Researcher: The target is an EthD domain-containing protein from Eubacteriales, and the binder is an antibody Fv.

Target sequence: MVIFQIMYPYGEDRRFDIEYYLKSHLVNAKKLLGKACLKVEVTRGFKEFYQDTTPFFAFSARLVFENEETFFKAYTEDVDTFLMEDIPRFTDIAPVWQLEEIVYQETSI

Starting design: VH: EVQLVESGGGLVQPGGSLRLSCAASGFWIELFRIHWVRQAPGKGLEWLGEINPRFGITDYADSVKGRFTISADTSKNTAYLQMNSLRAEDTAVYYCARSSIFPLFGMFSYWGQGTLVTVSS VL: DIQMTQSPSSLSASVGDRVTITCRASQDISDGLAWYQQKPGKAPKLLIYSADTLRSGVPSRFSGSGSGTDFTLTISSLQPEDFATYYCQQYDSSPFTFGQGTKVEIK

Predicted complex (target, then binder):
């Protein structure tokens, strides 16, 4: 399993329109990625754990794919262009991105 | 809509300097790479260099290295090409172009209209 | 630097003809190859990227093939609006070099 991880660093007075993100940005992203995208999770950061202060990331998204081959087949130029051009419509935060591989997973009973 | 608009072209004497601007709209330049490409009259395309504006990382073709400098001002959403020690062979139409930061899509999907630079005594 | 060599330098063809343009890289560039169309007085326009992937909105008569060092642009049925100069470009590694161009004339 491969994860496309997008993280929006926290900044004081930064804008993040979560309603547009969920109702428009993600809806369109999922349409373009199609069935290749197995799962989407979006999280809001609310506290830094050790100092109990502002979080490192205001928002994060995880898009799950079966493997690298499936991801790169789905992540076309059209997908890349939409994702990058749509960012200013919901936030003034420049995200950071990485690809991750699930190396261990367990679900509690 | 995505647009790139070059400006600052004109007539300049050999040995002179000129600064070109590439004003972007419809996207933030810090989320992409910006390239400069020139085309001499009746000739082919020549890549000159690039900038990753978010990190200020640049690279140049050997033909212009040391004479040309690429910079960006993300607050103005604009990239620049500073050209020094200009020669007659630098006469060309200068284009700016955008590519993805993702190397798989490093091709130039959007281009400006170009600005003409004439280096003549 | 990676040198890109296009062939032919120019060609003339009739409407409806199949046209083939080749591009050779001086070293392996994998699939990091783009094709551009340029009409007189205009900026280049991207047709194909990743050697064989057609850009959205480009007519299906255009196709690309190849990998490594040898690449081909094909126009399956030449149309009057395809009169232009075509450039290949590698973007595998900097500096991102262009082929010298192929001028296609309709006759």
């Amino acid at each position: 399993m491969v994860i496309f991880q997008i993280m929006y660093p926290y900044g004081e007075d930064r804008r993040f329109d979560i309603e547009y993100y969920l109702k428009s940005h993600l809806v369109n992203a999922k349409k373009l990625l199609g069935k290749a995208c197995l799962k989407v999770e979006v999280t809001r950061g609310f506290k830094e754990f050790y100092q109990d202060t502002t979080p490192f990331f205001a928002f994060s998204a995880r898009l799950v794919f079966e493997n690298e081959e499936t991801f790169f087949k789905a992540y076309t130029e059209d997908v890349d262009t939409f994702l990058m051009e749509d960012i200013p419509r919901f936030t003034d935060i420049a995200p950071v991105w990485q690809l991750e591989e699930i190396v261990y997973q367990e679900t509690s009973i | 809509e995505v647009q790139l608009v070059e400006s600052g072209g004109g007539l300049v004497q050999p040995g002179g300097s000129l600064r070109l601007s590439c004003a972007a709209s419809g996207f933030w330049i810090e989320l992409f790479r910006i390239h400069w490409v020139r085309q001499a009259p009746g000739k082919g395309l020549e890549w000159l260099g690039e900038i990753n504006p978010r990190f200020g990382i640049t690279d140049y073709a050997d033909s212009v290295k040391g004479r040309f400098t690429i910079s960006a001002d993300t607050s103005k959403n604009t990239a620049y090409l500073q050209m020094n020690s200009l020669r007659a062979e630098d006469t060309a139409v200068y284009y700016c172009a955008r590519s993805s930061i993702f190397p798989l899509f490093g091709m130039f999907s959007y281009w400006g209209q170009g600005t003409l630079v004439t280096v003549s005594s | 630097d990676i040198q890109m060599t296009q062939s032919p330098s120019s060609l003339s063809a009739s409407v409806g003809d199949r046209v083939t343009i080749t591009c050779r890289a001086s070293q392996d560039i994998s699939d990091g190859l783009a094709w551009y169309q340029q009409k007189p007085g205009k900026a280049p326009k991207l047709l194909i990227y990743s050697a064989d992937t057609l850009r959205s909105g480009v007519p299906s008569r255009f196709s690309g093939s190849g990998s490594g060092t040898d690449f081909t642009l094909t126009i399956s049925s030449l149309q009057p609006e395809d009169f232009a100069t075509y450039y290949c470009q590698q973007y595998d590694s900097s500096p991102f070099t262009f082929g010298q161009g192929t001028k296609v004339e309709i006759k």

Where does the antibody sit?

Modeller: On a helical stretch including F72, E77, D80, M84, E85 and I87, the loops around Y75 and P95, and a strand carrying W97. Unprefixed residues are the target's, while H: and L: mark the antibody's heavy and light chains, each numbered sequentially. All the structures here are computed, and every verdict on binding is a prediction drawn from them, not a measurement.

Researcher: Tell me whether H:L104R, in CDR-H3, leaves predicted binding better or worse than in the starting design.

Modeller: Better, so it is carried forward. Both leucine and arginine lie against F72, so the contacts alone don't explain the gain. Arginine may suit this acidic target by adding positive charge while keeping a long stem for packing.

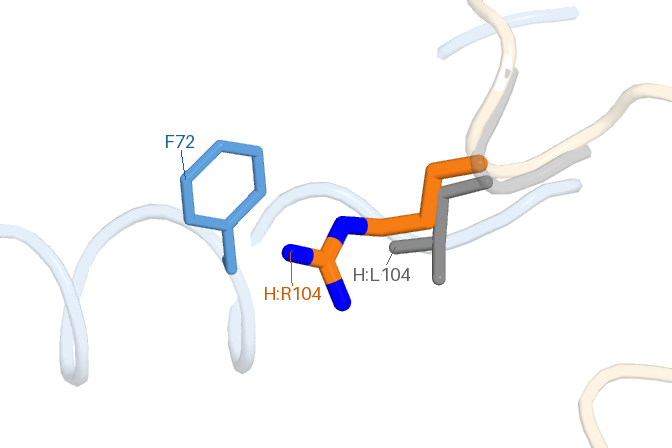
H:L104R beside F72, with the old side chain in gray, the new one in orange and target residues in blue. Each close-up shows one of several predicted models, with close polar atoms joined by dashes; the text goes by what most predictions agree on, which may be fewer bonds.

Researcher: True or false: H:R54F, in CDR-H2, strengthens modelled binding.

Modeller: False; it gets weaker. The arginine hydrogen-bonds to the backbone of A94 and P95. Phenylalanine rests against A94 and W97 but has no donor for those bonds, which probably accounts for the loss. H:L31 also slips off A94.

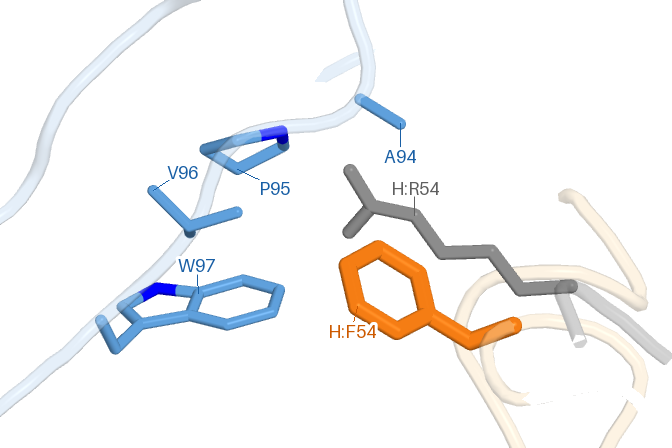
H:R54F with A94, P95, V96 and W97.

Researcher: Is predicted binding preserved, improved or reduced following H:S100D, in CDR-H3?

Modeller: Greatly reduced. The serine hydrogen-bonds to D80, and with aspartate the complex has no reliable placement. A likely cause is that one carboxylate now faces another, replacing a bond with repulsion.

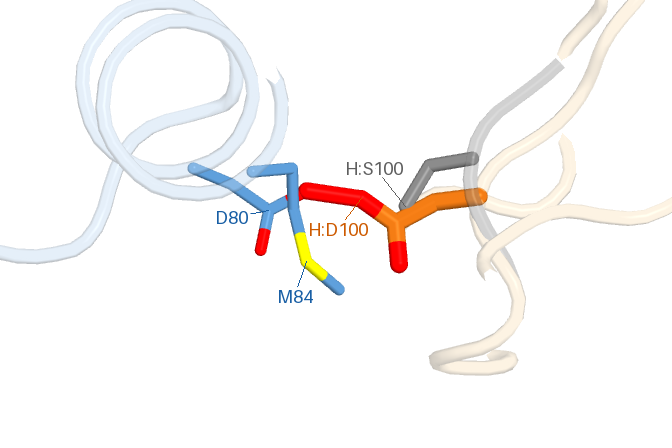
H:S100D with D80 and M84.

Researcher: Pick the word for expected binding with H:R54W, H:R104F and H:F105R together: stronger or weaker?

Modeller: Much weaker, with no trustworthy docked structure. The variant gives up the backbone bonds of H:R54, the arginine at F72, and the ring of H:F105, which covers Y75, T76, E77 and D80. Any of these could be responsible.

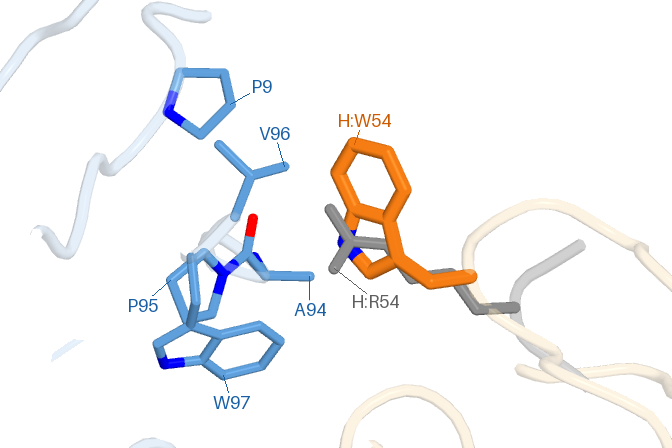
H:R54W with P9, A94, P95, V96 and W97.

Researcher: True or false: H:S100A with H:R104K makes for a weaker predicted binder.

Modeller: True, far weaker. Alanine lacks the hydroxyl that bonds to D80, lysine only grazes F72, and H:L31 leaves A94. Keeping a positive charge at H:104 is not enough here, though the two mutations can't be judged separately.

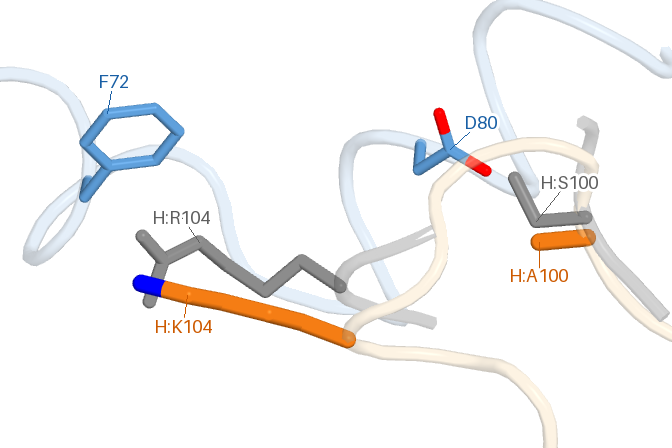
H:R104K and H:S100A with F72 and D80.

Researcher: Tell me if combining H:R54Y, H:F102L and H:M107G compromises computed binding.

Modeller: Yes, severely. The tyrosine merely brushes P95 and V96, without the arginine's backbone bonds. In CDR-H3, H:F102 reaches Y75, D80 and W97, whereas leucine keeps only Y75, and glycine gives up the methionine's contact with E77. H:L31 loses A94 too. The losses are too scattered to blame one mutation.

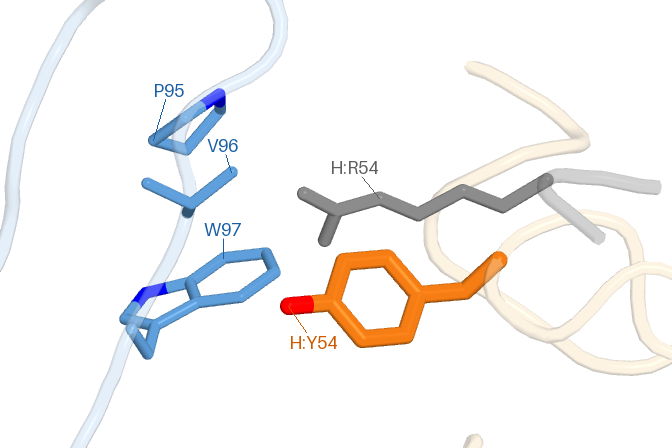
H:R54Y with P95, V96 and W97, the old binder overlaid on the new pose.

Researcher: Does H:S100A with H:R104Q leave predicted binding better or worse than in the best design so far?

Modeller: Far worse. Glutamine maintains the packing on F72, but the bond to D80 is gone again, as is the contact between H:L31 and A94. The alanine shared with the lysine variant is a natural suspect, although both also give up H:R104.

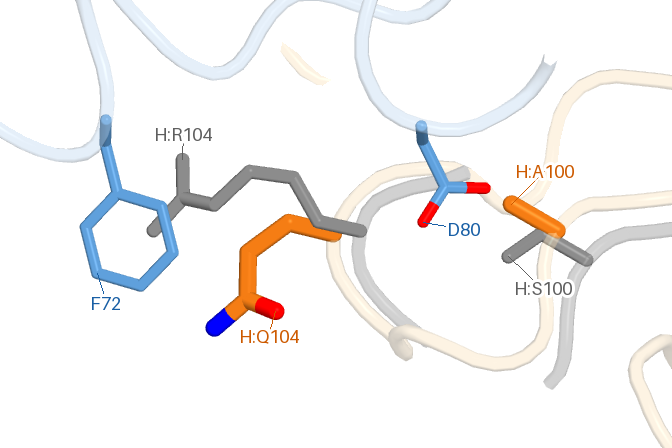
H:R104Q and H:S100A with F72 and D80.

Researcher: True or false: H:L31V in CDR-H1, with L:S56I in CDR-L2, strengthens modelled binding.

Modeller: False; it weakens. The leucine sits against I87 and A94, while valine meets W97 instead. The light-chain isoleucine packs on D78, which serine scarcely reaches, and H:W28 picks up I87, I93 and A94. These new contacts don't explain the decline, though a greasy side chain is a poor partner for an aspartate.

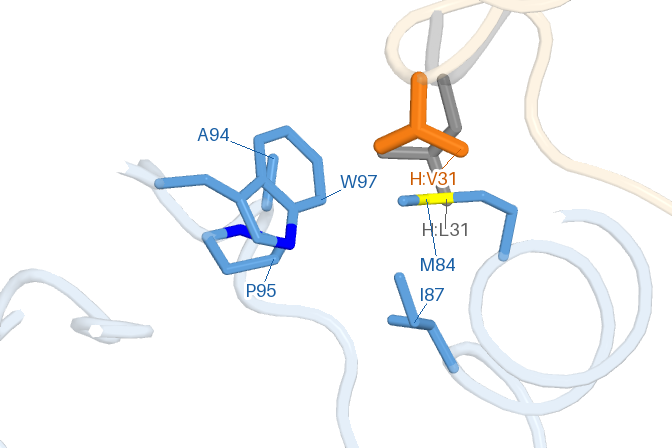
H:L31V with M84, I87, A94, P95 and W97.

Researcher: Is expected binding preserved, improved or reduced following H:R54Y with H:F102Y?

Modeller: Improved, and both join H:R104 in the best design so far. H:Y54 hydrogen-bonds to the P95 backbone and packs on W97, combining a donor like arginine's with a ring like phenylalanine's. H:Y102 keeps Y75 but leaves D80 and W97. H:R104 trades packing on F72 for a bond to its backbone, and H:L31 moves from A94 to M84. Neither mutation earns sole credit, and H:Y54 makes no such bond in the earlier triple variant, so its setting seems to matter.

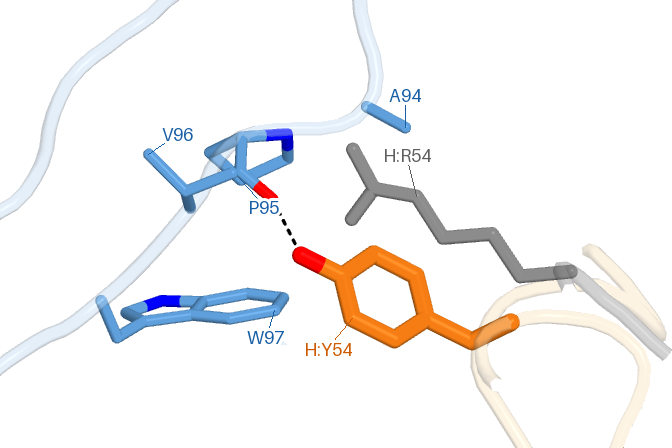
H:R54Y with A94, P95, V96 and W97.

Researcher: Stronger or weaker, by prediction, with H:Y54Q, H:R98S and H:Y102F?

Modeller: Much weaker. Glutamine loses the hold on P95 and W97, and serine removes the salt bridge from H:R98, in CDR-H3, to E85. H:I101 also leaves M84, and H:R104 reverts from bonding to packing at F72. The phenylalanine spreads over F4, Y75 and W97, but extra packing apparently can't replace the polar links.

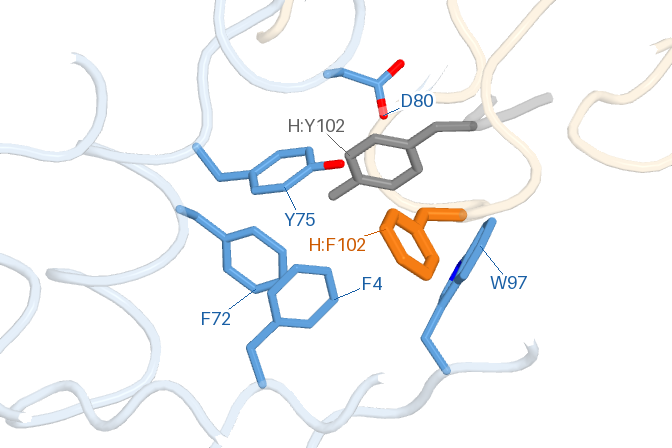
H:Y102F with F4, F72, Y75, D80 and W97.

Researcher: True or false: H:Y102L alone weakens predicted binding.

Modeller: True, by a wide margin. Leucine still touches Y75, but both H:L31 and H:I101 come away from M84, despite new packing elsewhere on A94 and F72. I infer that the larger aromatic side chain helps seat the surrounding loops.

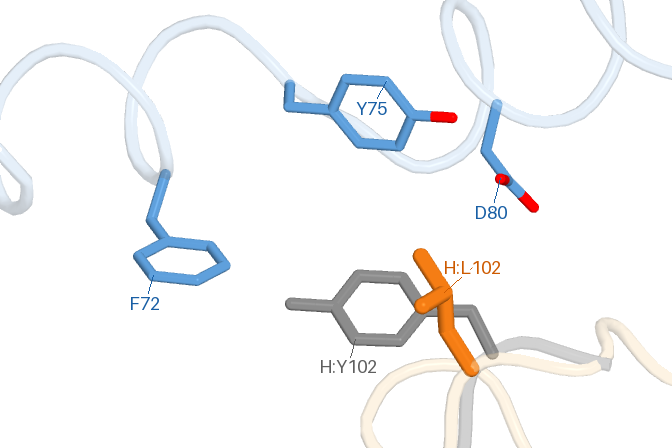
H:Y102L with F72, Y75 and D80.

Researcher: Tell me if H:S100G compromises modelled binding.

Modeller: Yes, heavily. Glycine cannot make serine's bond to D80, and the neighbours shift: H:I101 leaves M84, H:Y102 moves from Y75 to F72, and H:R104 loses its backbone bond. This single mutation suggests that the serine anchors the loop, though glycine's flexibility may contribute.

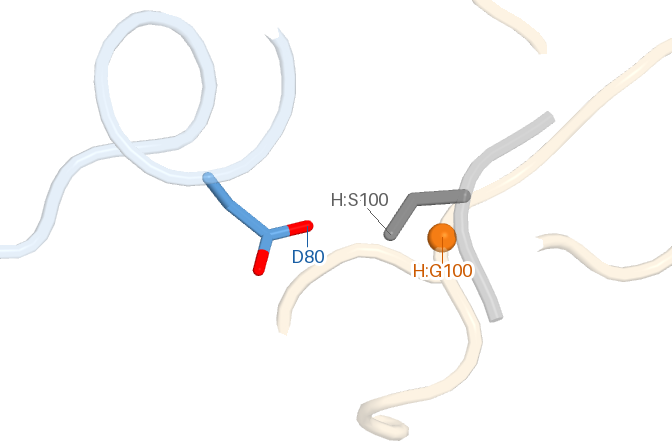
H:S100G with D80.

Researcher: Do H:L31I and H:F105P leave expected binding better or worse?

Modeller: Far worse, and no dependable arrangement of the complex emerges. H:L31 normally lies on M84 and I87, and H:F105 across Y75, T76, E77 and D80. Proline removes that broad ring and constrains the backbone, a plausible cause, but the isoleucine may share the blame.

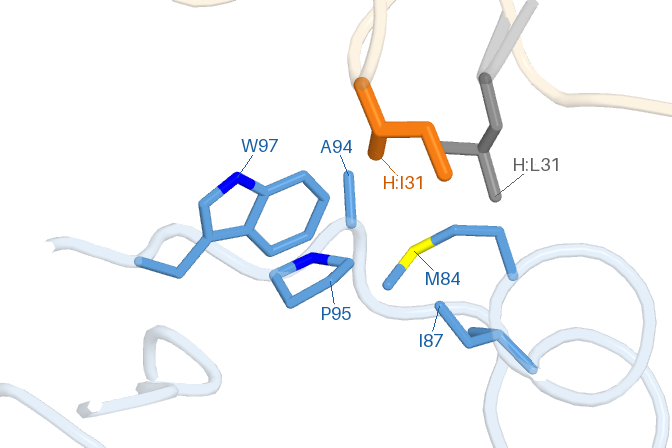
H:L31I with M84, I87, A94, P95 and W97.

Researcher: True or false: H:I101Y with H:Y102N strengthens computed binding.

Modeller: False; it falls sharply. The isoleucine packs on M84 and W97, whereas tyrosine finds no lasting partner, and asparagine only skims Y75 and D80. H:Y54 loses P95 and W97, and H:R104 its backbone bond. New hydrogen bonds from H:S109 and L:Y49 to E77 don't compensate, perhaps because the hydrophobic centre has come loose.

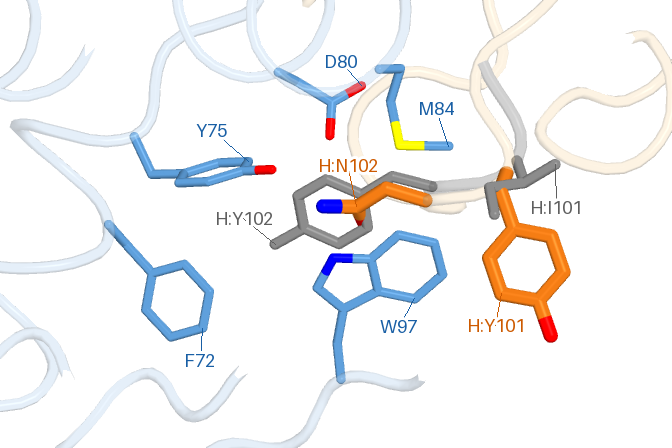
H:Y102N and H:I101Y with F72, Y75, D80, M84 and W97.

Researcher: Is predicted binding preserved, improved or reduced following H:E30L, H:I101L and H:G106N?

Modeller: Improved, and all three are carried forward. In CDR-H1, H:L30 lightly touches A94, where glutamate has no stable contact. H:L101 keeps M84 but not W97, H:106 has no steady partner either way, and H:R104 loses its bond to F72. The contacts don't account for the gain. Removing a negative charge near an acidic target might help, as might a stiffer CDR-H3, but neither effect is isolated.

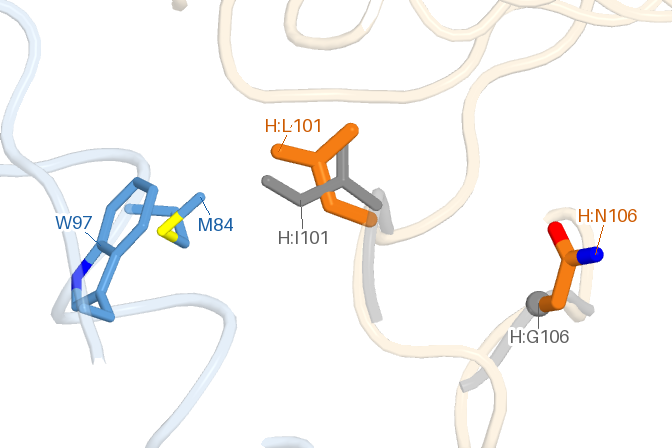
H:I101L and H:G106N with M84 and W97.

Researcher: Stronger or weaker, in the model, with H:L30I, H:F105L and L:Y49S?

Modeller: Weaker. H:I30 loses the faint touch on A94, and H:L105 keeps T76, E77 and D80 but misses Y75. Replacing the framework tyrosine L:Y49 with serine nearly removes its contact with E77. H:L31 gains W97 while H:W28 loses I87. Shrinking both aromatics probably leaves this edge less well covered.

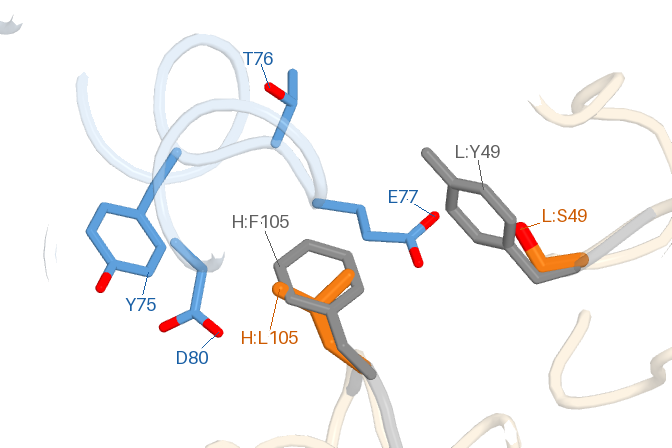
H:F105L and L:Y49S with Y75, T76, E77 and D80.

Researcher: True or false: H:L31F with H:F32P gives a weaker predicted binder.

Modeller: True, much weaker. H:F31 extends beyond I87 to P95 and W97, but proline keeps only M84 of the contacts H:F32 makes with M84 and E85. H:W28 loses I87 and A94, and H:L101 loses M84. The added bulk or the proline may reshape CDR-H1 at its neighbours' expense.

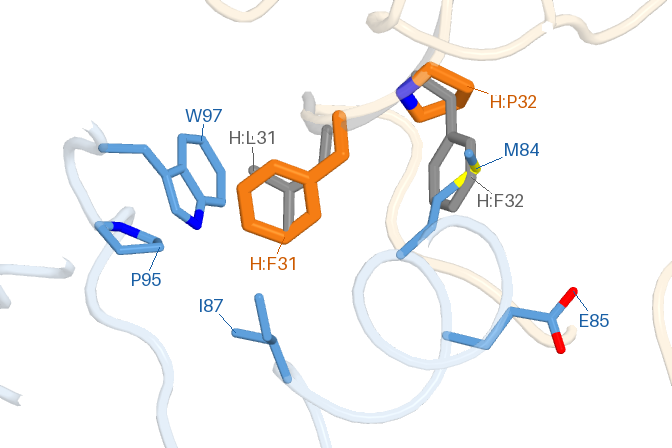
H:L31F and H:F32P with M84, E85, I87, P95 and W97.

Researcher: Which design is best overall?

Modeller: The one carrying H:E30L, H:R54Y, H:I101L, H:F102Y, H:L104R and H:G106N. It is predicted to bind far better than the starting design, with a confidently modelled interface.

Final design: VH: EVQLVESGGGLVQPGGSLRLSCAASGFWILLFRIHWVRQAPGKGLEWLGEINPYFGITDYADSVKGRFTISADTSKNTAYLQMNSLRAEDTAVYYCARSSLYPRFNMFSYWGQGTLVTVSS VL: DIQMTQSPSSLSASVGDRVTITCRASQDISDGLAWYQQKPGKAPKLLIYSADTLRSGVPSRFSGSGSGTDFTLTISSLQPEDFATYYCQQYDSSPFTFGQGTKVEIK

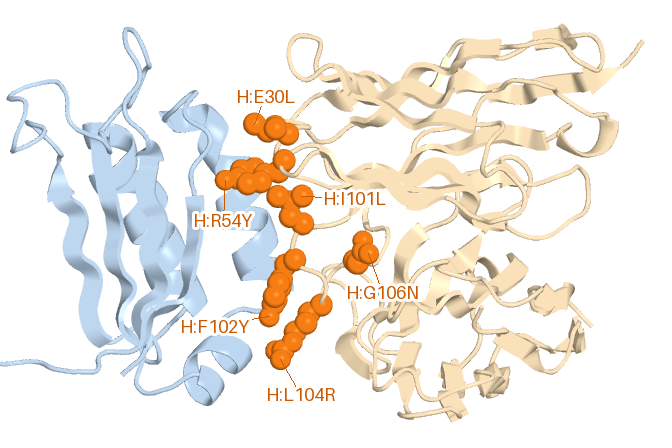
The whole final complex, with the target in pale blue, the binder in pale orange and side chains that differ from the start as orange spheres.

Researcher: What does this target want from a binder?

Modeller: The predictions favor hydrophobic packing held in place by well-aimed polar groups. The clearest cases, resting on single mutations, are serine at H:100 to bond with D80, tyrosine over leucine at H:102 beside F72 and Y75, and arginine over leucine at H:104, even though that arginine has no firm contact in the final model. H:54 seems to need a donor that reaches the P95 backbone, and tyrosine there also covers W97.

The other preferences come from combined mutations or contacts alone, so they are less certain. H:R98 pairs with E85, and H:F105, H:M107 and L:Y49 surround E77. H:W28 spreads from I87 and P88 to the D92–A94 loop, H:L31 meets I87, and H:F32 and an aliphatic H:101 cover M84.

The predictions disfavor an acid facing D80, losing the H:100 hydroxyl, and giving up a backbone bond for packing alone. Variants that shrink the interface aromatics or put proline at H:32 or H:105 also fare poorly, and new contacts are no guarantee of a predicted gain when they come at the cost of established ones.